User: The target is an HTH cro/C1-type domain-containing protein, and the site centres on a helix and the loop leading into it. The binder is a nanobody, with residues numbered sequentially along each chain.

Target sequence: MKLNIEKAKSLRKKRGYSQAYVGDYLGYSTKSAYSQLESGKRQPSIYRLGLLSKLYDVTVDELVEG

Starting nanobody: QLQLVESGGGLVQPGGSLRLSCEASGSTFDLYAFAWYRQAPGKQRELVAWITRGGPTGYADSVKGRFTISRDNAKNTVYLQMNSLRPEDTAIYYCAASPVDAYDANYHWGKGTPVTVSS

The predicted pose of the binder on its target:
């Protein structure tokens, strides 16, 4: 099971959030950390997945594929 | 592969306390971050608390100051101490785990333990 990258991008853009804003919310110290999630280079930990679901107001199940 | 089993749920009065346990088996416990999620009837599953491999913790705003997550690496167990319980804390509580952020991280979920807060 992996982050649905296209869904995550769509939700962020729909909300008008920058990658830097989302990265800060997830507790990353740099913008590049979040961009690695959206490029598929990294998968978020279980707690960052939960934080992302709260930020986008969707279920964790909606954020993952596979 | 990691298996997670929650326990410690039950019926408690408002203002009471419960301690949930999540026992992990089948993999190296020390490599994982853990989280507690909860799901109330008719609602989506939500993040409640988390603990990293190194020990730093975090909490949802709704439980800050009332709930404490901890881990005992020697017992392969994660705990959620829940104090000052309120009716809105009623939910099924799920333990969840993953390694750190990594390309091939997998998510593991327990079956859940029910908590009812009612007078």
């Amino acid at each position: 099971m992996k982050l649905n990258i296209e869904k995550a991008k769509s939700l962020r853009k729909k909300r008008g959030y920058s990658q830097a804003y989302v990265g800060d919310y997830l507790g990353y110290s740099t913008k590049s950390a979040y961009s690695q999630l959206e490029s598929g280079k990294r998968q978020p930990s279980i707690y960052r997945l939960g934080l992302l679901s709260k930020l986008y107001d969707v279920t964790v199940d909606e954020l993952v594929e596979g | 592969q990691l298996q997670l089993v929650e326990s410690g749920g039950g019926l408690v009065q408002p203002g009471g306390s419960l301690r949930l346990s999540c026992e992990a088996s089948g993999s190296t416990f020390d490599l994982y971050a853990f989280a507690w999620y909860r799901q109330a009837p008719g609602k989506q599953r939500e993040l409640v608390a988390w603990i990293t491999r190194g020990g730093p913790t975090g909490y949802a705003d709704s439980v800050k100051g009332r709930f404490t997550i901890s881990r005992d690496n020697a017992k392969n167990t994660v705990y959620l101490q829940m104090n000052s319980l309120r009716p809105e804390d009623t939910a099924i509580y799920y333990c969840a785990a993953s390694p750190v952020d990594a390309y091939d991280a997998n998510y593991h979920w327990g079956k859940g333990t029910p908590v009812t807060v009612s007078s």

How are variants judged?

Advisor: Every structure and binding outcome here is computed, not measured. Each variant is compared with the parent sequence, the best nanobody up to that point.

User: In the binder's CDR1, Ala33 rests against target Tyr47, and Ala35 grazes target Ile46 and Tyr47. Do Ala33→Phe and Ala35→Leu together leave binding intact?

Advisor: No, they are predicted to impair it severely. No reliable bound arrangement emerges. Two larger side chains may crowd the target helix, though either could be responsible.

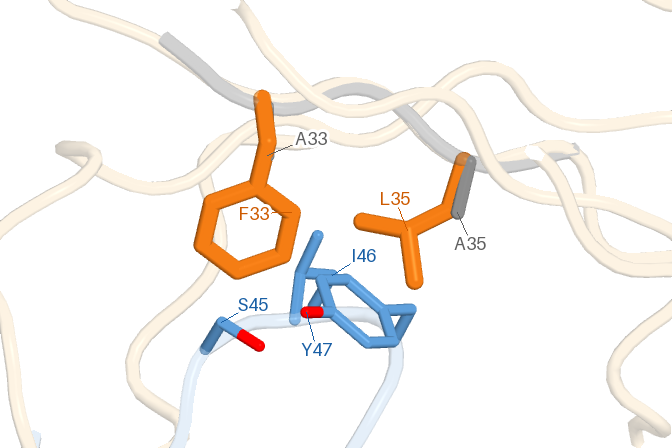
Ala33→Phe and Ala35→Leu are overlaid on the parent's pose, with old side chains gray, new ones orange, and target Ser45, Ile46 and Tyr47 blue. Dashes in these pictures mark polar contacts in a single prediction; the description keeps to bonds found in a majority of the models.

User: In CDR3, Ser98 lies against target Ser45 and Ile46, hydrogen-bonding to the latter's backbone. Binder Asp101 hydrogen-bonds to target Tyr28 and Ser45 and forms a salt bridge with Arg48. Do Ser98→Asp and Asp101→Thr make a better binder?

Advisor: No, a far poorer one is predicted, with no dependable pose. Placing a charge against the helix while removing the one paired with target Arg48 could be costly at both positions.

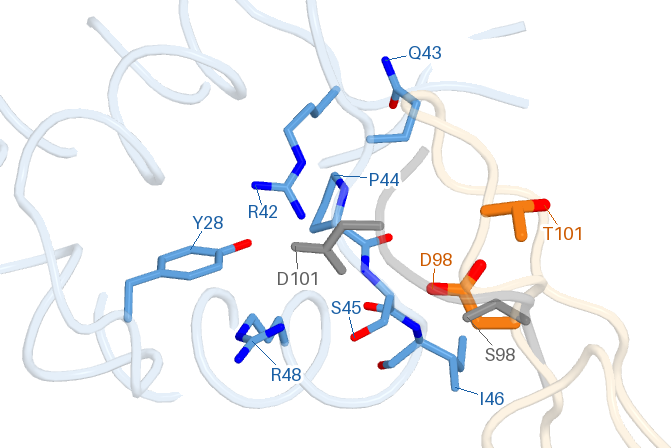
Ser98→Asp and Asp101→Thr are overlaid on the parent's pose near target Tyr28, Ser45, Ile46 and Arg48.

User: Suppose Asp101→Thr comes instead with Pro99→Leu, at a CDR3 position that just brushes target Ser45. Is binding predicted to drop?

Advisor: Yes, sharply, and the binder's placement is again uncertain. The shared threonine is a suspect, but losing proline's rigidity could also unsettle the loop.

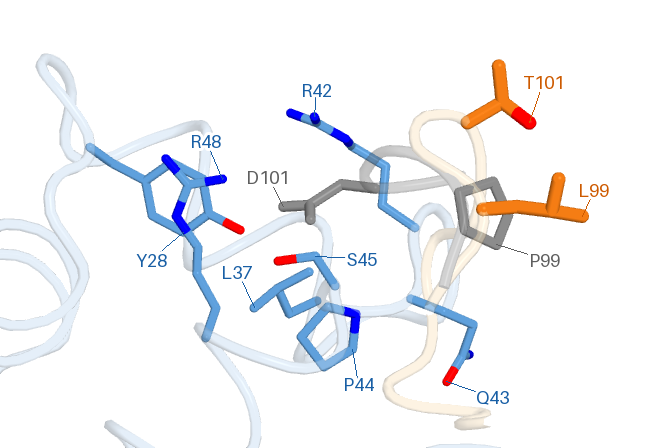
Pro99→Leu and Asp101→Thr are overlaid on the parent's pose near target Tyr28, Ser45 and Arg48.

User: CDR3's Tyr103 hydrogen-bonds to target Lys2 and leans on Lys41. Does Tyr103→Asp, together with Ala35→Trp beside the target helix, strengthen or weaken the complex?

Advisor: The pair greatly weakens the modelled complex, leaving no trustworthy pose. Tryptophan may be too bulky for alanine's place, and aspartate lacks tyrosine's broad packing surface.

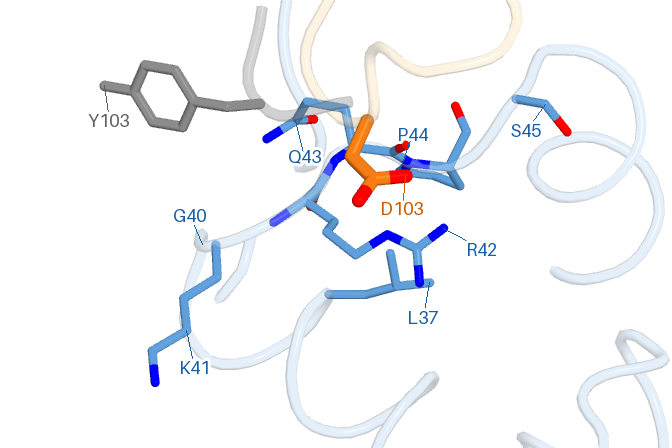
Tyr103→Asp is overlaid on the parent's pose near target Lys41, Arg42 and Gln43.

User: CDR2's Pro56 makes no lasting target contact, whereas binder Asp101 has its polar network with target Tyr28, Ser45 and Arg48. Does binding survive Pro56→Arg with Asp101→Asn?

Advisor: Yes, predicted binding improves, and this variant becomes the parent sequence. Binder Arg56 only skims target Tyr47, the new asparagine loses the network, and binder Ala102 gains contact with target Arg42. These contacts do not readily explain the gain, and neither change can be credited alone.

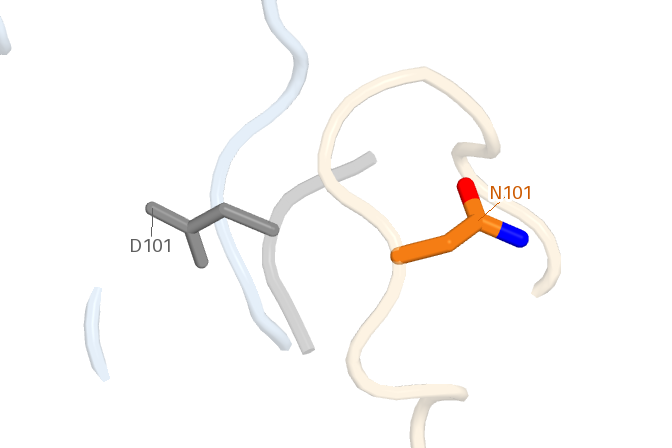
Asp101→Asn is shown with the old binder overlaid on the new pose and no target residue close enough to draw.

User: Binder Tyr103 still rests on target Lys41. Is the Tyr103→Glu variant a better binder?

Advisor: No, it is predicted to be poorer. Glutamate finds no steady partner, and binder Ala102 loses both its contact with target Arg42 and its backbone hydrogen bond to Gln43. Binder Ala33 leaves target Tyr47, while binder Ala35 meets target Ile46. The ring may help seat CDR3 in a way that a negative charge cannot, even beside a basic loop.

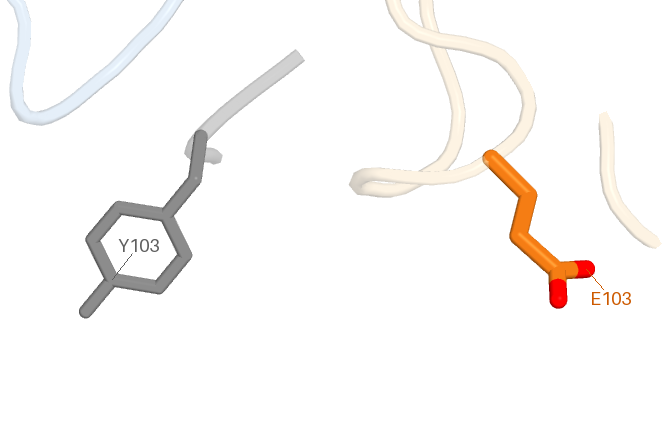
Tyr103→Glu is shown with the old binder overlaid on the new pose and no target residue within drawing range.

User: Ala96, at the base of CDR3, sits against target Ile46. With Ala96→Val, is binding expected to fall?

Advisor: Yes, it is expected to fall. Valine still meets target Ile46, but binder Ala33 loses target Tyr47. The branched side chain may nudge apart surfaces that already fit closely.

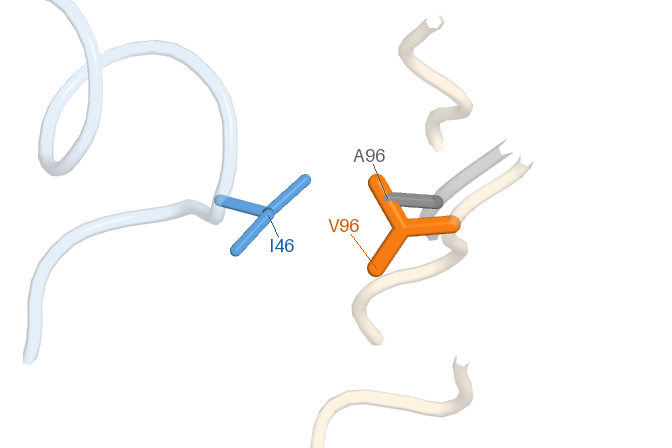
Ala96→Val is shown beside target Ile46.

User: CDR3's Val100 has no consistent partner on the target. Does Val100→Glu strengthen or weaken the complex?

Advisor: It strengthens the predicted complex and joins the parent sequence. Binder Glu100 hydrogen-bonds to target Tyr47, although binder Ala102 loses contact with target Arg42. The gain plausibly comes from glutamate's longer reach and its ability to accept a hydrogen bond from tyrosine's hydroxyl.

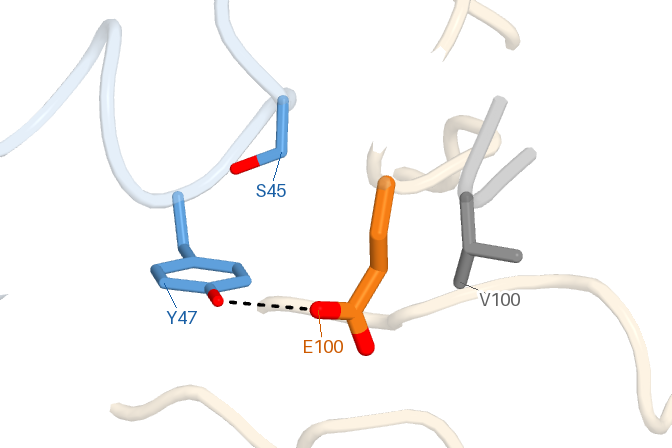
Val100→Glu is shown with target Ser45 and Tyr47.

User: Binder Ala33 lies against target Tyr47. Does Ala33→Glu leave binding intact?

Advisor: No, it impairs predicted binding. The glutamate keeps that contact and hydrogen-bonds to target Ser45, but binder Glu100 loses its bond to target Tyr47. The two acidic side chains may compete for the same patch.

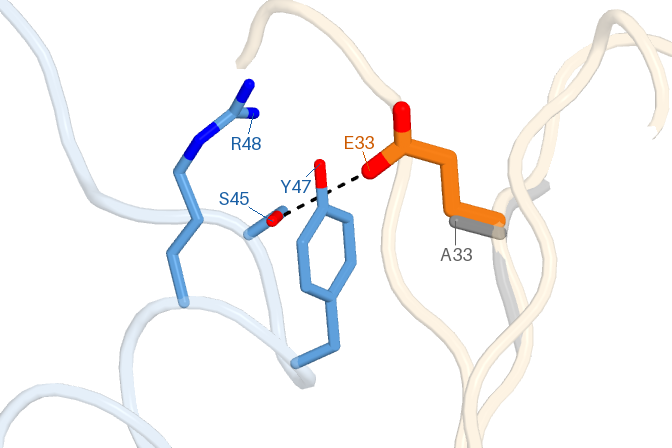
Ala33→Glu is shown with target Ser45, Tyr47 and Arg48.

User: CDR2's Thr52 touches target Tyr47, and CDR3's Ala97 grazes target Ile46. Do Thr52→Val and Ala97→Ile give a better binder?

Advisor: No, a much poorer one is predicted. Both positions keep their contacts, so the interface offers no clear explanation. Losing a hydroxyl or adding bulk might disturb the nanobody's own structure.

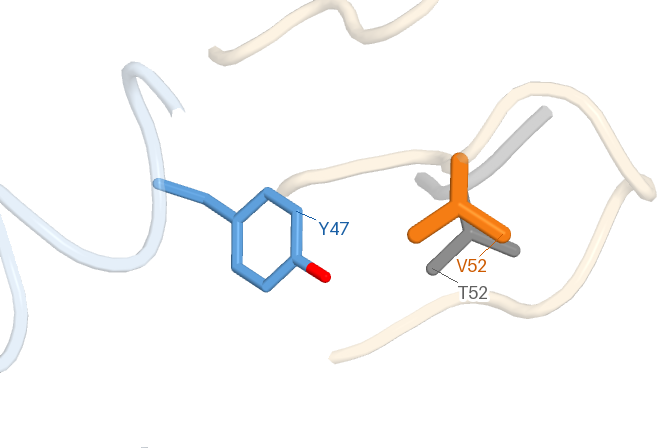
Thr52→Val is shown beside target Tyr47.

User: CDR2's Arg53 has no stable contact with the target. Assuming Arg53→Asp, is binding predicted to drop?

Advisor: No, it is predicted to stay about level, and the parent sequence is kept. Aspartate also finds no partner, which probably explains why reversing the charge is tolerated. Binder Glu100 gains packing against target Tyr47 and a salt bridge to Arg48, without evident benefit.

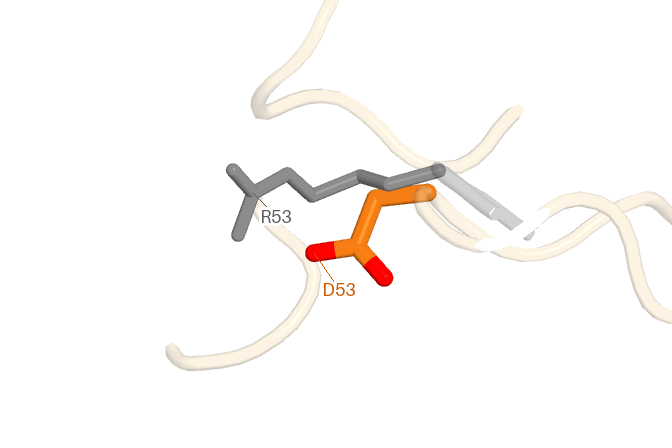
Arg53→Asp is shown with no target residue near enough to draw.

User: Binder Ser98 sits against target Ser45 and Ile46, and binder Ala102 shares a backbone hydrogen bond with target Gln43. Do Ser98→Ile and Ala102→Ser strengthen or weaken the complex?

Advisor: They are predicted to weaken it greatly, and no convincing pose remains. Isoleucine adds bulk and lacks a hydroxyl to bond with the target backbone, making it a plausible but unproven cause.

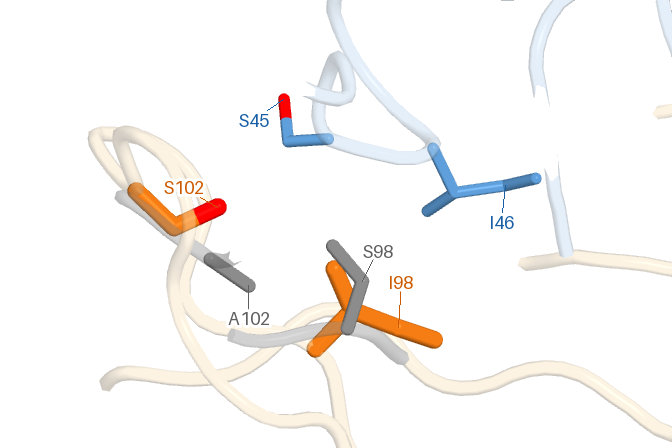
Ser98→Ile and Ala102→Ser are shown with target Ser45 and Ile46.

User: CDR3's Tyr107 nestles among target Met1, Ile46 and Leu49 and hydrogen-bonds to the backbone of Pro44. Does Tyr107→His preserve binding?

Advisor: No, computed binding suffers badly. Histidine keeps the hydrogen bond and the contact with target Ile46, but loses Met1 and Leu49. This suggests that the hydrophobic patch needs the larger, less polar ring, and that the hydrogen bond is not enough.

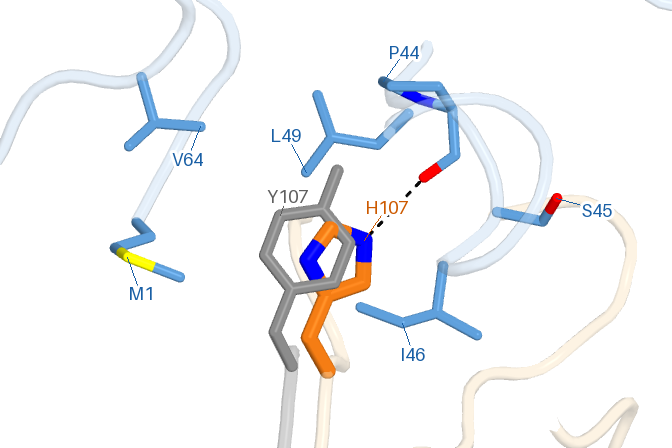
Tyr107→His is shown with target Met1, Pro44, Ile46 and Leu49.

User: CDR1's Thr28 has no regular target contact, and CDR3's Asn101 just brushes target Arg42. Is the variant with Thr28→Asp and Asn101→Pro a better binder?

Advisor: No, it is modelled as poorer. Neither new residue holds on to the target, so contacts explain little. Proline might constrain CDR3 unfavorably.

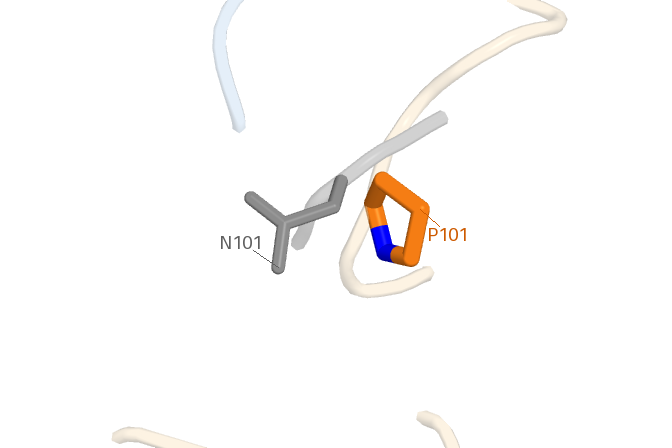
Asn101→Pro is shown with no target residue close enough to include.

User: Suppose binder Ala33, still against target Tyr47, undergoes Ala33→Ile. Is binding predicted to decline?

Advisor: Yes, a decline is predicted. Isoleucine reaches target Ser45, Ile46 and Tyr47, but binder Tyr37, Thr52 and Ser98 lose their packing against target Val60, Tyr47 and Ser45, respectively. As with glutamate here, a larger residue seems to gain contacts at its neighbors' expense.

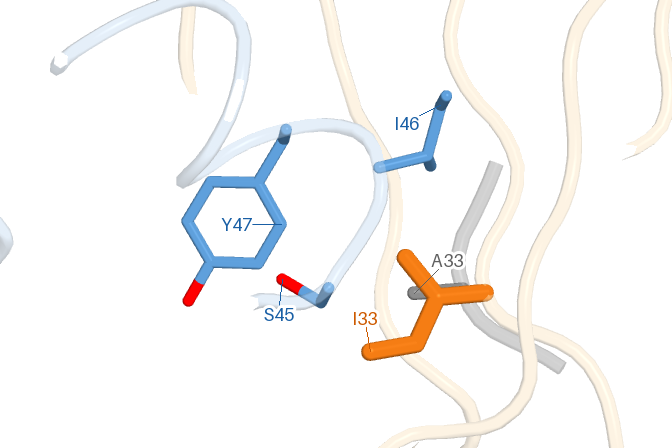
Ala33→Ile is shown with target Ser45, Ile46 and Tyr47.

User: Binder Ser98 hydrogen-bonds to target Ile46's backbone, and binder Glu100 to target Tyr47. Do Ser98→Met and Glu100→Arg strengthen or weaken the complex?

Advisor: They weaken it severely in the prediction, with no credible bound arrangement. Methionine may crowd the start of the helix, and arginine may be repelled by target Arg48, but the effects cannot be separated.

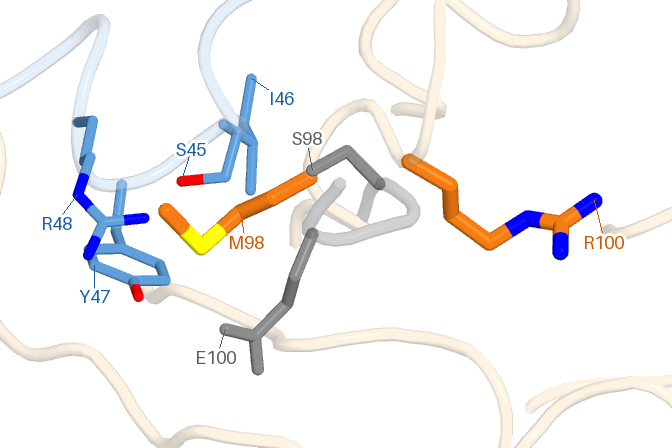
Ser98→Met and Glu100→Arg are overlaid on the parent's pose near target Ser45, Ile46, Tyr47 and Arg48.

User: Binder Pro99 and Asn101 lightly touch target Ser45 and Arg42, respectively. Do Pro99→Tyr and Asn101→Asp leave binding intact?

Advisor: Yes, they improve predicted binding, and both enter the parent sequence. The restored aspartate forms a salt bridge with target Arg48, the tyrosine only skims target Ser45, and binder Glu100 now also packs against target Tyr47. Charge pairing may help, but an earlier variant improves while losing that bridge, so a change in loop shape could matter too.

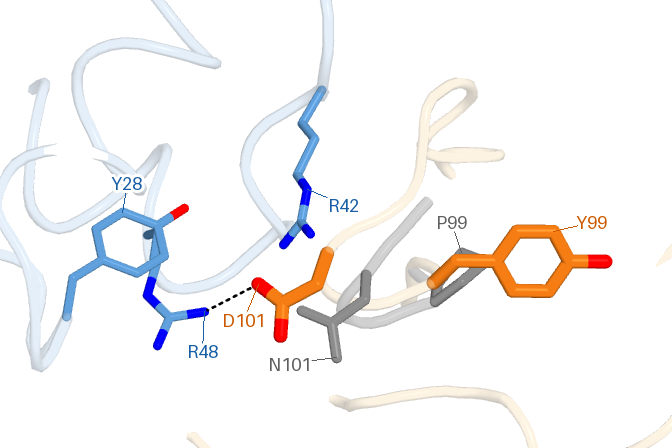
Pro99→Tyr and Asn101→Asp are shown with target Tyr28, Arg42 and Arg48.

User: Binder Ser98 still meets target Ser45 and Ile46, while binder Tyr103 now only grazes the target loop from Gly40 to Gln43. Do Ser98→Asp and Tyr103→Glu make a better binder?

Advisor: No, it is predicted to be far poorer. Aspartate keeps serine's contacts, including the hydrogen bond, glutamate brushes the loop, and binder Tyr37 loses target Val60. Such small shifts hardly explain the drop. Partly burying a charge at position 98 may be costly, and Tyr103→Glu is already unfavorable alone in an earlier parent sequence.

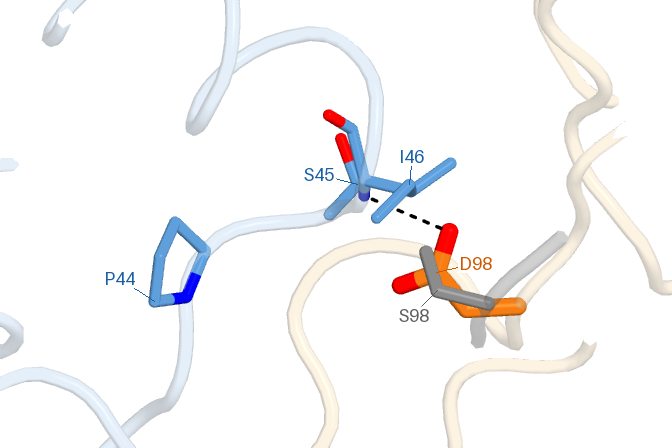
Ser98→Asp is shown with target Pro44, Ser45 and Ile46.

User: Which design is best overall?

Advisor: It is the variant carrying Pro56→Arg, Pro99→Tyr and Val100→Glu, with position 101 back at aspartate. It is predicted to bind far better than the start, and its interface is modelled with confidence.

Final nanobody: QLQLVESGGGLVQPGGSLRLSCEASGSTFDLYAFAWYRQAPGKQRELVAWITRGGRTGYADSVKGRFTISRDNAKNTVYLQMNSLRPEDTAIYYCAASYEDAYDANYHWGKGTPVTVSS

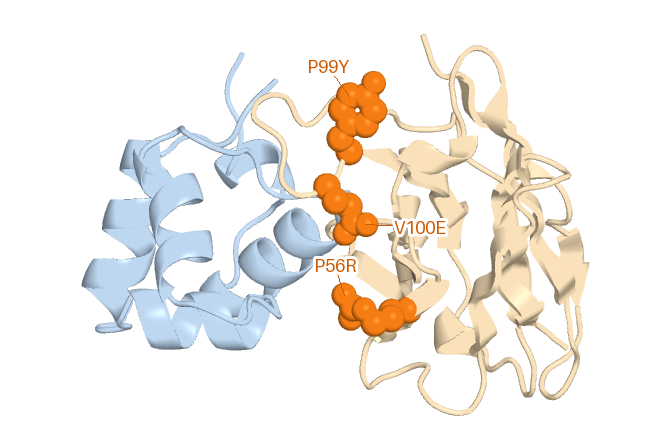
The whole final complex has the target in pale blue and the binder in pale orange, with side chains that differ from the start as orange spheres.

User: What does this target want from a binder?

Advisor: The predictions favor close, largely hydrophobic packing around its helix. Binder Ala96, Tyr107 and Trp109 surround target Ile46, while binder Ala33, Leu47, Trp50 and Thr52 meet target Tyr47. Binder Tyr37, Ser98, Ala102 and Tyr107 add hydrogen bonds to the target backbone.

Among the binder positions varied, they favor small side chains at 33 and 96, tyrosine at 103 and 107, and glutamate at 100 to reach target Tyr47. Serine at 98 and aspartate at 101, facing target Arg48, also look suitable, though that evidence comes from paired changes and is mixed for 101. They argue against enlarging the closely fitting alanines, putting an acid at 103, shrinking the ring at 107 and, less certainly, adding bulk at 35 or bulk or charge at 98.